# Editing a nanobody against a bacterial transposase

The target was an IS200/IS605 family transposase from a candidate division TA06 bacterium: MPHSYSKIWVHLVWSTKDRPPYLTKDIKNKVIFHIKEKAKTEGIYVDTVNGVEDHVHCLIDLGLKRSIADTVNLLKGESSHWVNEQALMKFHFNWQIGYGAFSLGESQLDTVRHYILNQEEHHKVKTFVEEFDELLKTYKVAHDDKRP

The starting binder was this nanobody: QVQLVESGGGLVQTGGSLRLSCAASGRTFSNRAMGWFRQAPGKEREFVSSISWSGKYTFYANSVKGRFTISRDNAKNTVYLQMNSLKAEDTAVYYCAAPYLPFFIGPDPDNYAYWGQGTQVTVSS

Predicted complex (target, then binder):
């Protein structure tokens, strides 16, 4: 093996186009399972993927072979194509253009994993827009009018 | 909505000990990190300690390492700060805080969304 070593944890977040709640529980579970399996086939290490009806969180080890942009384009693009190919919706499904990507250290891994797995409870009181604004604030990312 | 209520402050001699409690109410306490901050008169609010939701990870300001211990009891929705070997410099109002993001345990007060009213700790010589 090469002498290059990495551990690059990234918390990815993206939503349905215009954020309607298209990912009903059954559809969500199928989509999440598919994302995990396709990521494995493509050599993308996914620690945890979960979501609710209008958005997805994915915790990955980025590795050294792909950019964040290429990784996200693969996961989002392949999954939307698959959803449409399987006719899981009565309409053409799209993810929202854009995504959030936030790095984390190893000491944060367990807490971020738990947060991702607890999405249903978290969103009993908070919308995706509120959650995403909190992510931007916490990571000190400049805000604009364009959001995922 | 989260409400935080601190208790356990008071007057104590240098070298003494005190245990602060922070009782949280509301549905968002479970699965949420918590922190302690303090503010002396005329000074900026400073980070003291933080703890992850599970209690597995804790962080401390250098000024309190080895003297203060943060812990939590999730069944009681309560976070504790055990303060030992107290010094005059520890005199402050102590605030319990919860972050915007449930997993955040860093020291920046701007990342904390919910704050208690505070409890006074006074260390006399």
């Amino acid at each position: 093996m090469p002498h290059s070593y990495s551990k690059i944890w990234v918390h990815l977040v993206w939503s349905t186009k215009d954020r309607p709640p298209y990912l009903t529980k059954d559809i969500k579970n199928k989509v999440i399972f598919h994302i995990k399996e396709k990521a494995k086939t493509e050599g993308i290490y996914v620690d945890t993927v979960n979501g609710v009806e209008d958005h997805v969180h994915c915790l990955i080890d980025l590795g050294l072979k792909r950019s964040i942009a290429d990784t996200v384009n693969l996961l989002k693009g392949e999954s939307s194509h698959w959803v449409n190919e399987q006719a899981l919706m009565k309409f053409h499904f799209n993810w929202q253009i854009g995504y959030g990507a936030f790095s984390l250290g190893e000491s944060q891994l367990d807490t971020v994993r738990h947060y991702i797995l607890n999405q249903e409870e978290h969103h009993k009181v908070k919308t995706f827009v509120e959650e995403f604004d909190e992510l931007l604030k916490t990571y000190k990312v400049a805000h604009d009018d364009k959001r995922p | 909505q989260v409400q935080l209520v601190e208790s356990g402050g008071g007057l104590v001699q240098t070298g003494g000990s005190l245990r602060l409690s922070c009782a949280a109410s509301g549905r968002t306490f479970s699965n949420r990190a918590m922190g302690w901050f303090r503010q002396a008169p005329g000074k900026e609010r400073e980070f003291v300690s933080s703890i992850s939701w599970s209690g597995k990870y804790t962080f401390y300001a250098n000024s309190v390492k080895g003297r203060f211990t943060i812990s939590r009891d999730n069944a009681k929705n309560t976070v504790y700060l055990q303060m030992n070997s107290l010094k005059a410099e520890d005199t402050a109002v102590y605030y319990c805080a919860a972050p915007y993001l449930p997993f955040f345990i860093g020291p920046d007060p701007d990342n904390y969304a919910y704050w208690g009213q505070g409890t006074q700790v006074t260390v006399s010589s």

The site was mostly helical. The nanobody's CDR1 and CDR2 loops met the target around D110, T111 and H114. Its CDR3 laid hydrophobic side chains against target V112, Y115, L135 and T138, with charged residues such as E134 and K137 alongside. Numbering runs sequentially along each chain and follows no antibody scheme.

All structures and changes in binding here were computed, not measured. Each mutant was built on the best design so far, called the baseline, and compared with it.

## Mutant 1: D108N/D110Y

In CDR3, binder D108 formed a salt bridge with target K140, while binder D110 only grazed target K137. Predicted affinity decreased, and the edits were dropped. The mutant had no reliably modelled position on the target, but removing two negative charges near lysines probably cost electrostatic attraction.

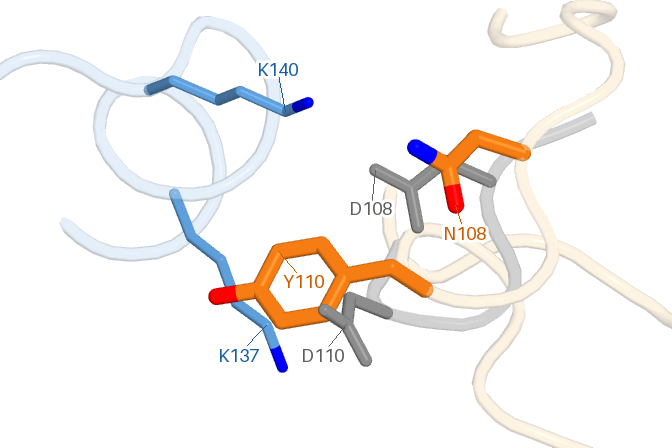
D108N/D110Y near target K137 and K140, with old side chains in gray, new ones in orange and target residues in blue. Throughout, dashed lines are the polar contacts of just the one model drawn; the text counts only contacts that most of the models share.

## Mutant 2: L101Y/F103L/D108N

Binder L101 rested against target E134, L135 and T138, and binder F103 against target T111, V112, Y115 and Y139. The third CDR3 edit again neutralized the partner of target K140. This mutant came out behind in the prediction, with no dependable pose. Enlarging one hydrophobic side chain while shrinking another may have spoiled the fit.

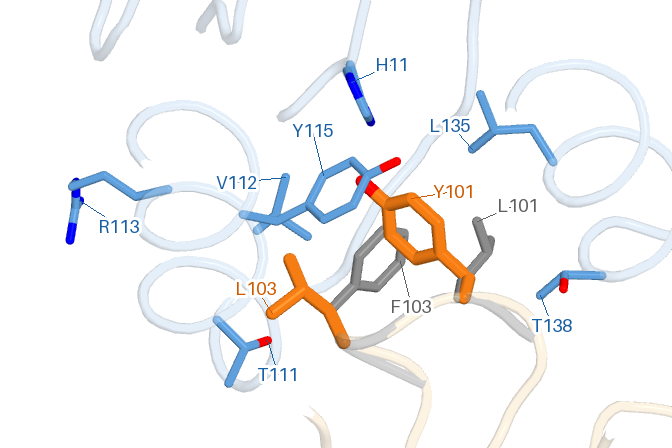
F103L and L101Y overlaid on the baseline pose, with target V112, Y115, L135 and T138.

## Mutant 3: Y100W/P102V

In CDR3, Y100 touched target E134 and K137, and P102 sat against target Y115 and H122. Together, the edits were expected to reduce affinity, so the baseline stayed. The new contacts were uncertain. Proline restricts the backbone, and valine may have loosened the loop, though this pair could not separate the two effects.

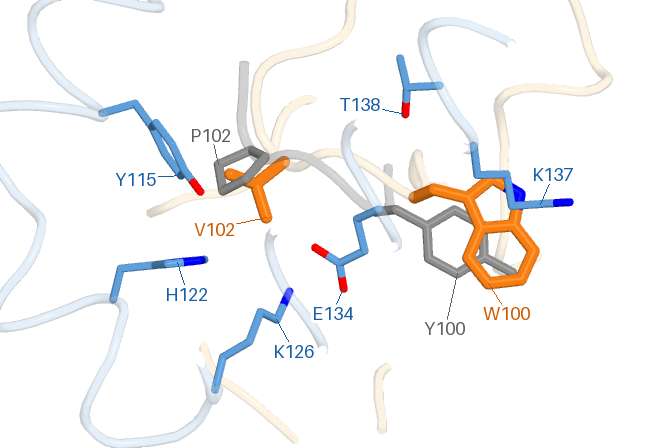
Y100W/P102V among target Y115, H122, E134 and K137.

## Mutant 4: R32E/F104P

R32 in CDR1 lay near another positive charge, target K126, and F104 in CDR3 leaned on target T138. The pair was predicted to destabilize the complex, and no clear binding mode emerged. Any benefit of reversing the charge may have been outweighed by trading an aromatic ring for a backbone-constraining proline.

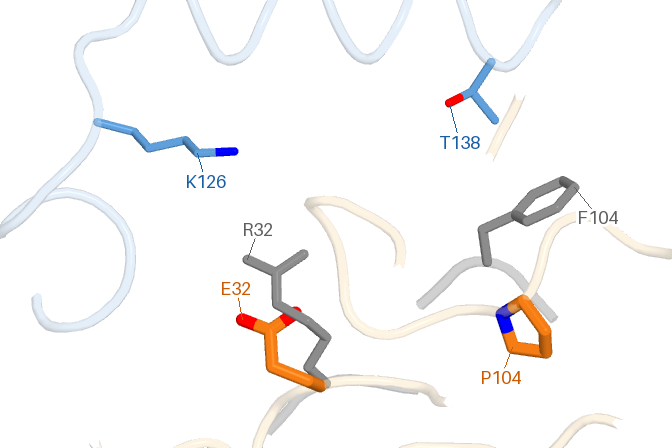
R32E/F104P superimposed on the baseline pose, beside target K126 and T138.

## Mutant 5: S52G/P102Y/D110Y

Binder S52, in CDR2, brushed target T111, and binder D110 brushed target K137. Binder P102 made fuller contact with target Y115 and H122. The result was expected to be a weaker binder and could not be placed with confidence. Tyrosine may have been too bulky for the space that proline occupied.

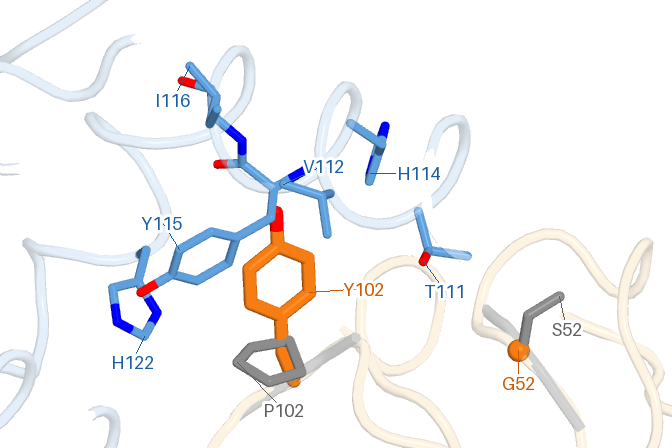
P102Y and S52G laid onto the baseline pose, near target T111, Y115 and H122.

## Mutant 6: W53L/K56P

In CDR2, W53 covered target T111 and H114, while K56 formed a salt bridge with target D110. Predicted affinity fell, leaving the starting design in place. No trustworthy pose showed why, but leucine offers less surface than tryptophan, and proline both removes the charge and can distort a loop.

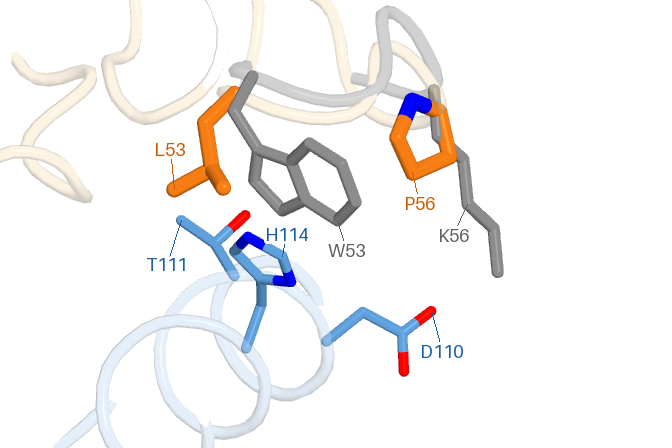
W53L/K56P beside target D110, T111 and H114.

## Mutant 7: Y100H/L101S/F103K

These three CDR3 residues spanned the target from T111 and Y115 to E134 and T138. In the prediction, the mutant fell behind the baseline, its placement unresolved. All three replacements were more polar, and lysine probably suited the surface around target V112 poorly, since burying an unpaired charge is costly.

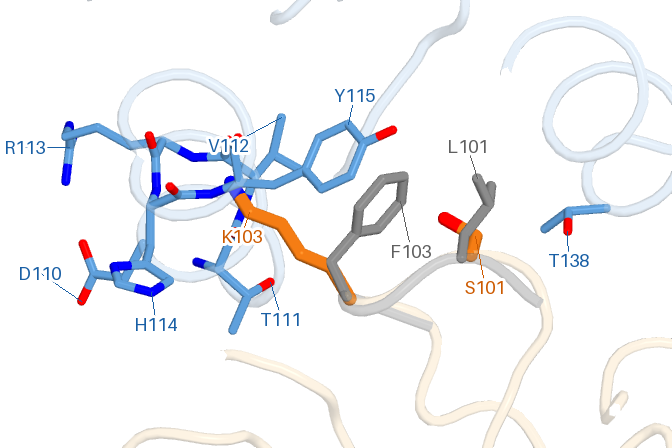
F103K and L101S overlaid on the baseline pose, with target T111, V112, Y115 and T138.

## Mutant 8: S52D/W53Y

Back in CDR2, S52 made glancing contact with target T111, and W53 lay across target T111 and H114. Predicted affinity increased, and this mutant became the baseline.

Binder Y53 kept both of tryptophan's partners, and binder D52 still only skimmed target T111. Elsewhere, binder R32 no longer sat close to target K126. A smaller aromatic ring apparently sufficed and repulsion may have eased, but the contacts did not clearly explain the gain.

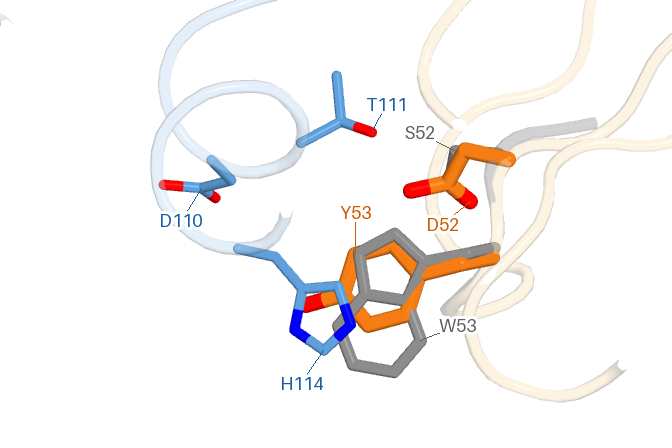
S52D/W53Y next to target D110, T111 and H114.

## Mutant 9: N31K/F103Y

N31 in CDR1 hydrogen-bonded to target H114, and binder F103 nestled against target T111, V112 and Y115. These edits were expected to reduce affinity sharply and were discarded. With no reliable pose, the cause remained uncertain. Tyrosine may have pushed a hydroxyl into a hydrophobic spot, or lysine may have broken the hydrogen bond.

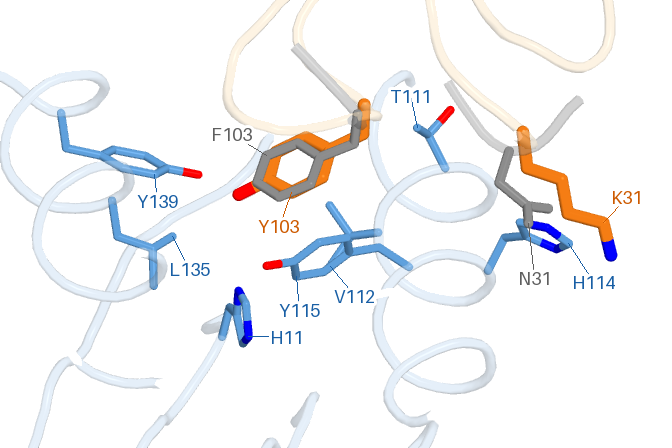
N31K/F103Y among target V112, H114, Y115 and L135.

## Mutant 10: Y57L/Y100W

Y57 in CDR2 hydrogen-bonded to target D110, and binder Y100 still touched target E134 and K137. The mutant came out far ahead in the prediction, and both edits were carried forward.

Binder W100 spread across target H122, K126, E130, E131 and E134, while binder L57 met target S107. Target D110 gained a hydrogen bond from binder Y53, lost its salt bridge to binder K56, and now lay near the like charge of binder D52. Binder N111 also gained a hydrogen bond to target T138.

Tryptophan's broad ring probably helped, because even lysine and glutamate offer carbon chains to pack against. In hindsight, P102V looked the likelier problem in mutant 3.

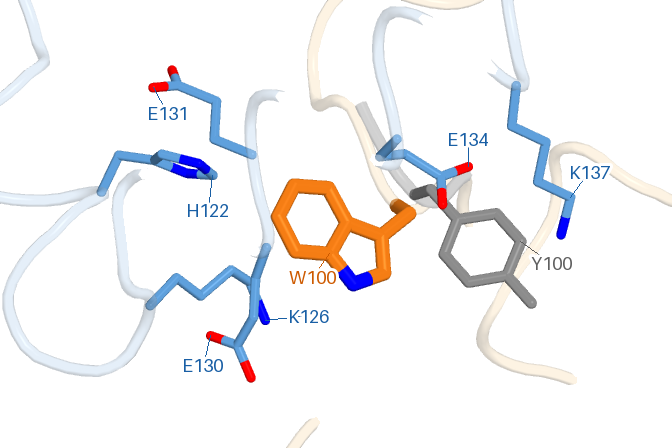
Y100W with target H122, K126, E130, E131 and E134.

## Mutant 11: Y53W/W100Y/D110E

Binder Y53 hydrogen-bonded to target D110, binder W100 covered the patch around target E131, and binder D110 had a backbone hydrogen bond with target K137. The combination was predicted to destabilize the complex and was not kept.

Binder E110 gained a salt bridge to target K140. However, binder W53 lacked the hydrogen bond, and binder Y100 reached only target E134 and K137. Restoring the original aromatics seemingly cost more than the new charge pair returned.

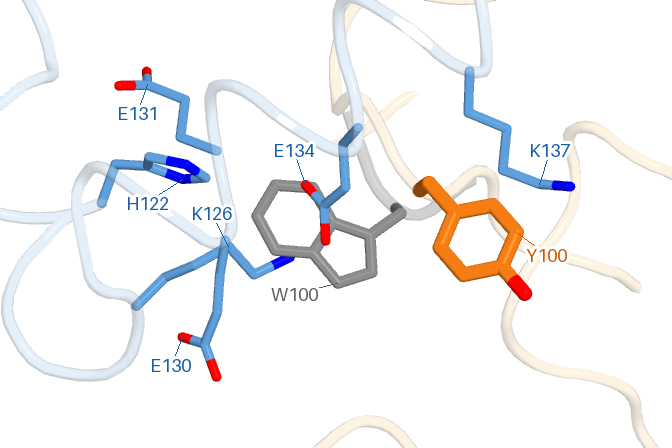
W100Y near target H122, K126, E134 and K137.

## Mutant 12: Y53S/W100K

Binder Y53 engaged target D110, T111 and H114, while binder W100 lay among target H122, K126 and the nearby glutamates. This mutant was expected to be a much weaker binder, and its pose was unsettled. Lysine might seem a natural partner for glutamates, but charge apparently could not make up for losing both rings.

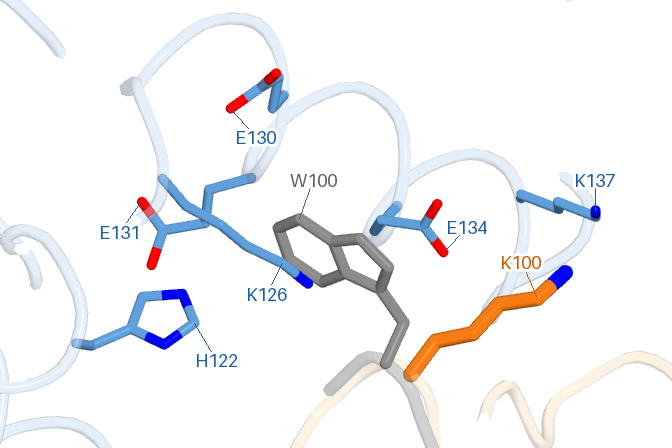
W100K beside target K126, E130, E131 and E134.

## Mutant 13: R32K/Y114A

Binder R32 by now had no consistent target contact, and Y114 in CDR3 hydrogen-bonded to target K126. Predicted affinity was essentially unchanged, so the baseline stayed.

Neither new side chain held a steady contact, but binder W100 gained a backbone hydrogen bond with target K126. The tyrosine's bond may have been dispensable, or the new one may have compensated.

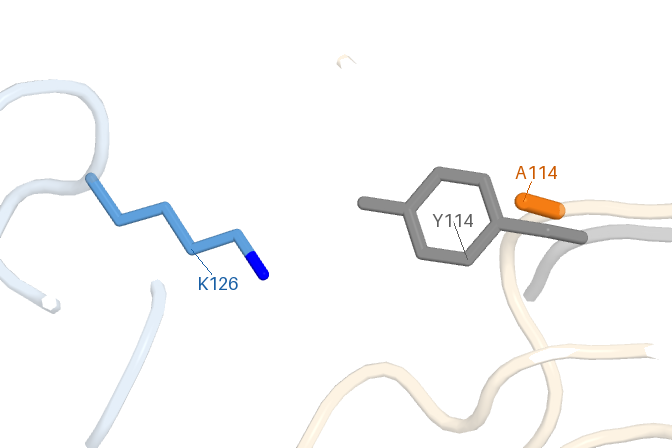
Y114A next to target K126.

## Mutant 14: Y53R/L101H/P102A

Binder Y53 lay on target T111 and H114. In CDR3, L101 touched target E134, L135 and T138, and P102 touched target Y115 and H122. The prediction put this mutant far behind, without a credible pose. Adding polarity at two packing positions while freeing the backbone at a third probably disrupted too much of the interface.

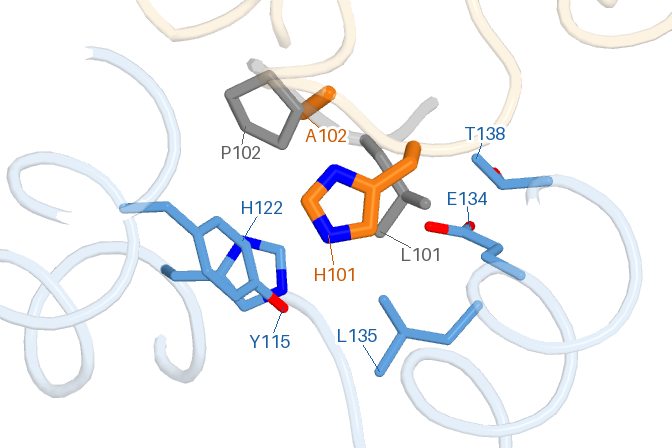
L101H and P102A among target Y115, H122, L135 and T138.

## Mutant 15: N31S/Y53W/W100R

Binder N31 and Y53 hydrogen-bonded to target H114 and D110, respectively, and binder W100 stretched from target H122 to E134. Predicted affinity decreased, and the baseline held.

Binder S31 bonded to target N118 instead, and binder W53 kept its packing without the hydrogen bond. Binder R100 touched only target E134 and the similarly charged K137. Reduced coverage and repulsion plausibly outweighed a new hydrogen bond between binder D52 and target T111.

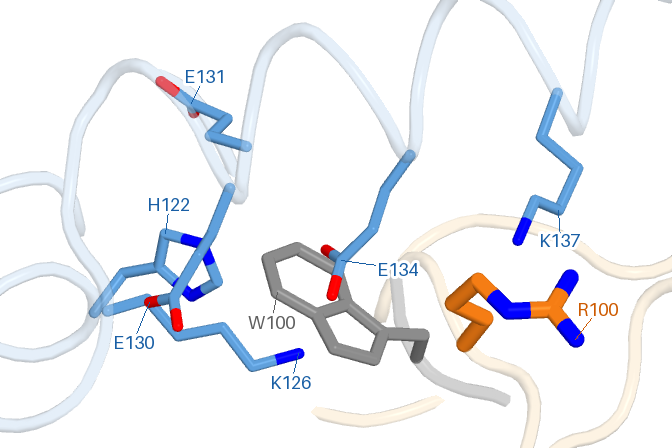
W100R with target H122, E131, E134 and K137.

## Mutant 16: N31H/F104Y/N111R

Binder N31 rested on target H114 and hydrogen-bonded to it. In CDR3, F104 leaned on target T138, and N111 hydrogen-bonded to the same threonine. The edits were expected to enhance affinity, and all three joined the baseline.

Binder H31 kept its hold on target H114 and also reached N118, while binder Y104 stayed on target T138. Binder R111 lay along target E134, K137 and T138, forming a salt bridge with E134. These additions may have outweighed arginine's closeness to target K137 and the lost hydrogen bonds to K137 and T138, though no edit was tested alone.

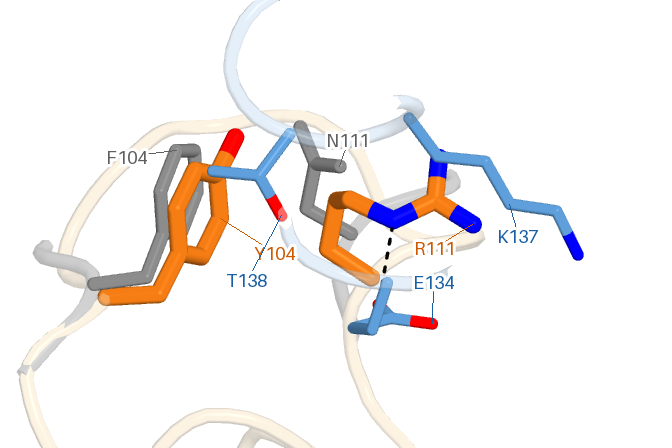
N111R and F104Y beside target E134, K137 and T138.

## Mutant 17: H31S/W100R

Binder H31 contacted target H114 and N118, and binder W100 still covered the patch around target E131. This mutant came out behind in the prediction and was set aside.

Binder S31 touched target H114 and hydrogen-bonded to N118. Binder R100 retained only target E134, and binder Y114 lost its bond to target K126. This time R100 showed no charge conflict with target K137, suggesting lost packing as the problem shared with mutant 15.

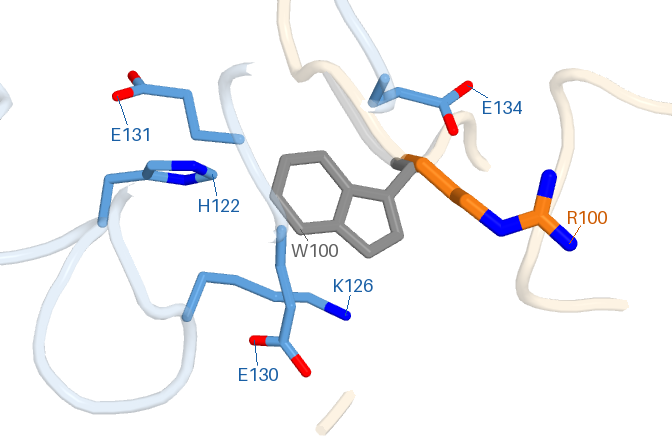
W100R among target H122, K126, E130, E131 and E134.

## Mutant 18: R27Q/I105V

R27 in CDR1 formed a salt bridge with target E121 but also lay against the positive target K124. I105 in CDR3 had no lasting target contact. The mutant came out about level in the prediction, and neither edit was kept.

Binder Q27 only grazed target E121, and binder V105 made no steady contact. Removing an attraction and a repulsion together may have left the balance unchanged.

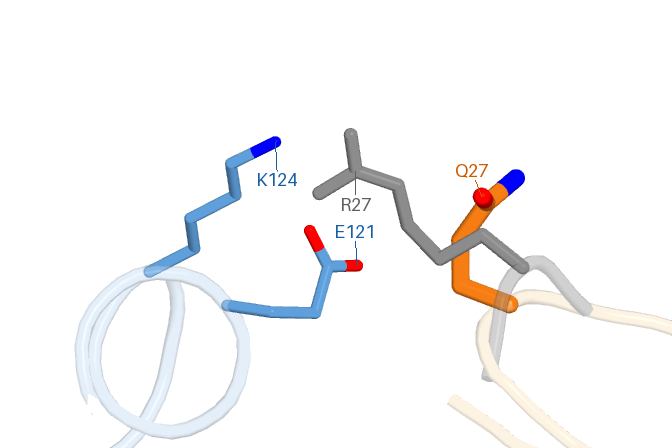
R27Q near target E121 and K124.

## The final design

The best design overall was mutant 16: QVQLVESGGGLVQTGGSLRLSCAASGRTFSHRAMGWFRQAPGKEREFVSSIDYSGKLTFYANSVKGRFTISRDNAKNTVYLQMNSLKAEDTAVYYCAAPWLPFYIGPDPDRYAYWGQGTQVTVSS

It carried N31H/S52D/W53Y/Y57L/Y100W/F104Y/N111R. Its interface was confidently modelled, and it was expected to be a far stronger binder than the starting nanobody.

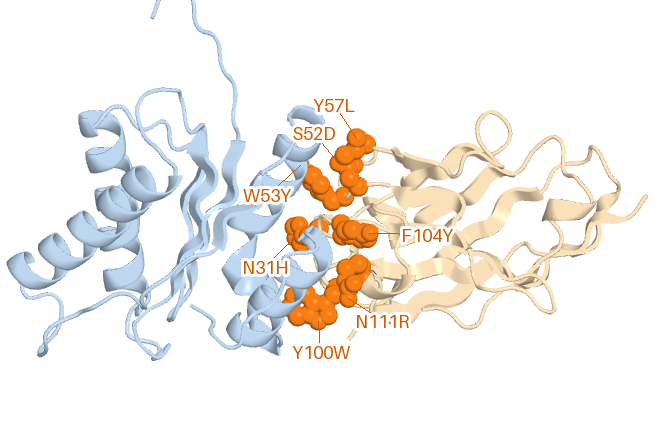
The whole final complex, with the target in pale blue, the binder in pale orange and side chains that differ from the start as orange spheres.

## What this target wants from a binder

Because edits always came in groups, preferences at single positions are inferences. Above all, the predictions favored a hydrophobic CDR3 core. Binder position 100 did best with tryptophan, spread over target H122, K126, E130, E131 and E134. Beside it, binder L101 covered target L135 and T138, binder P102 fitted against target Y115 and H122, and binder F103 met target V112 and Y115. Every mutant that altered positions 101 to 103 lost predicted affinity.

Around that core, the predictions favored side chains that both packed and made a polar bond: histidine at binder 31 for target H114, tyrosine at binder 53 for target D110, and arginine at binder 111 for target E134. An aromatic ring at binder 104 suited target T138, while binder positions 27, 105 and 114 appeared more forgiving.

The predictions disfavored replacing the core residues or binder Y53 with small or charged side chains, even where nearby target charges looked inviting. Mutants with new prolines at binder 56 or 104 also fell behind. Although this site was rich in charges, the modelled complex seemed to reward broad, well-fitted packing more than charge matching alone.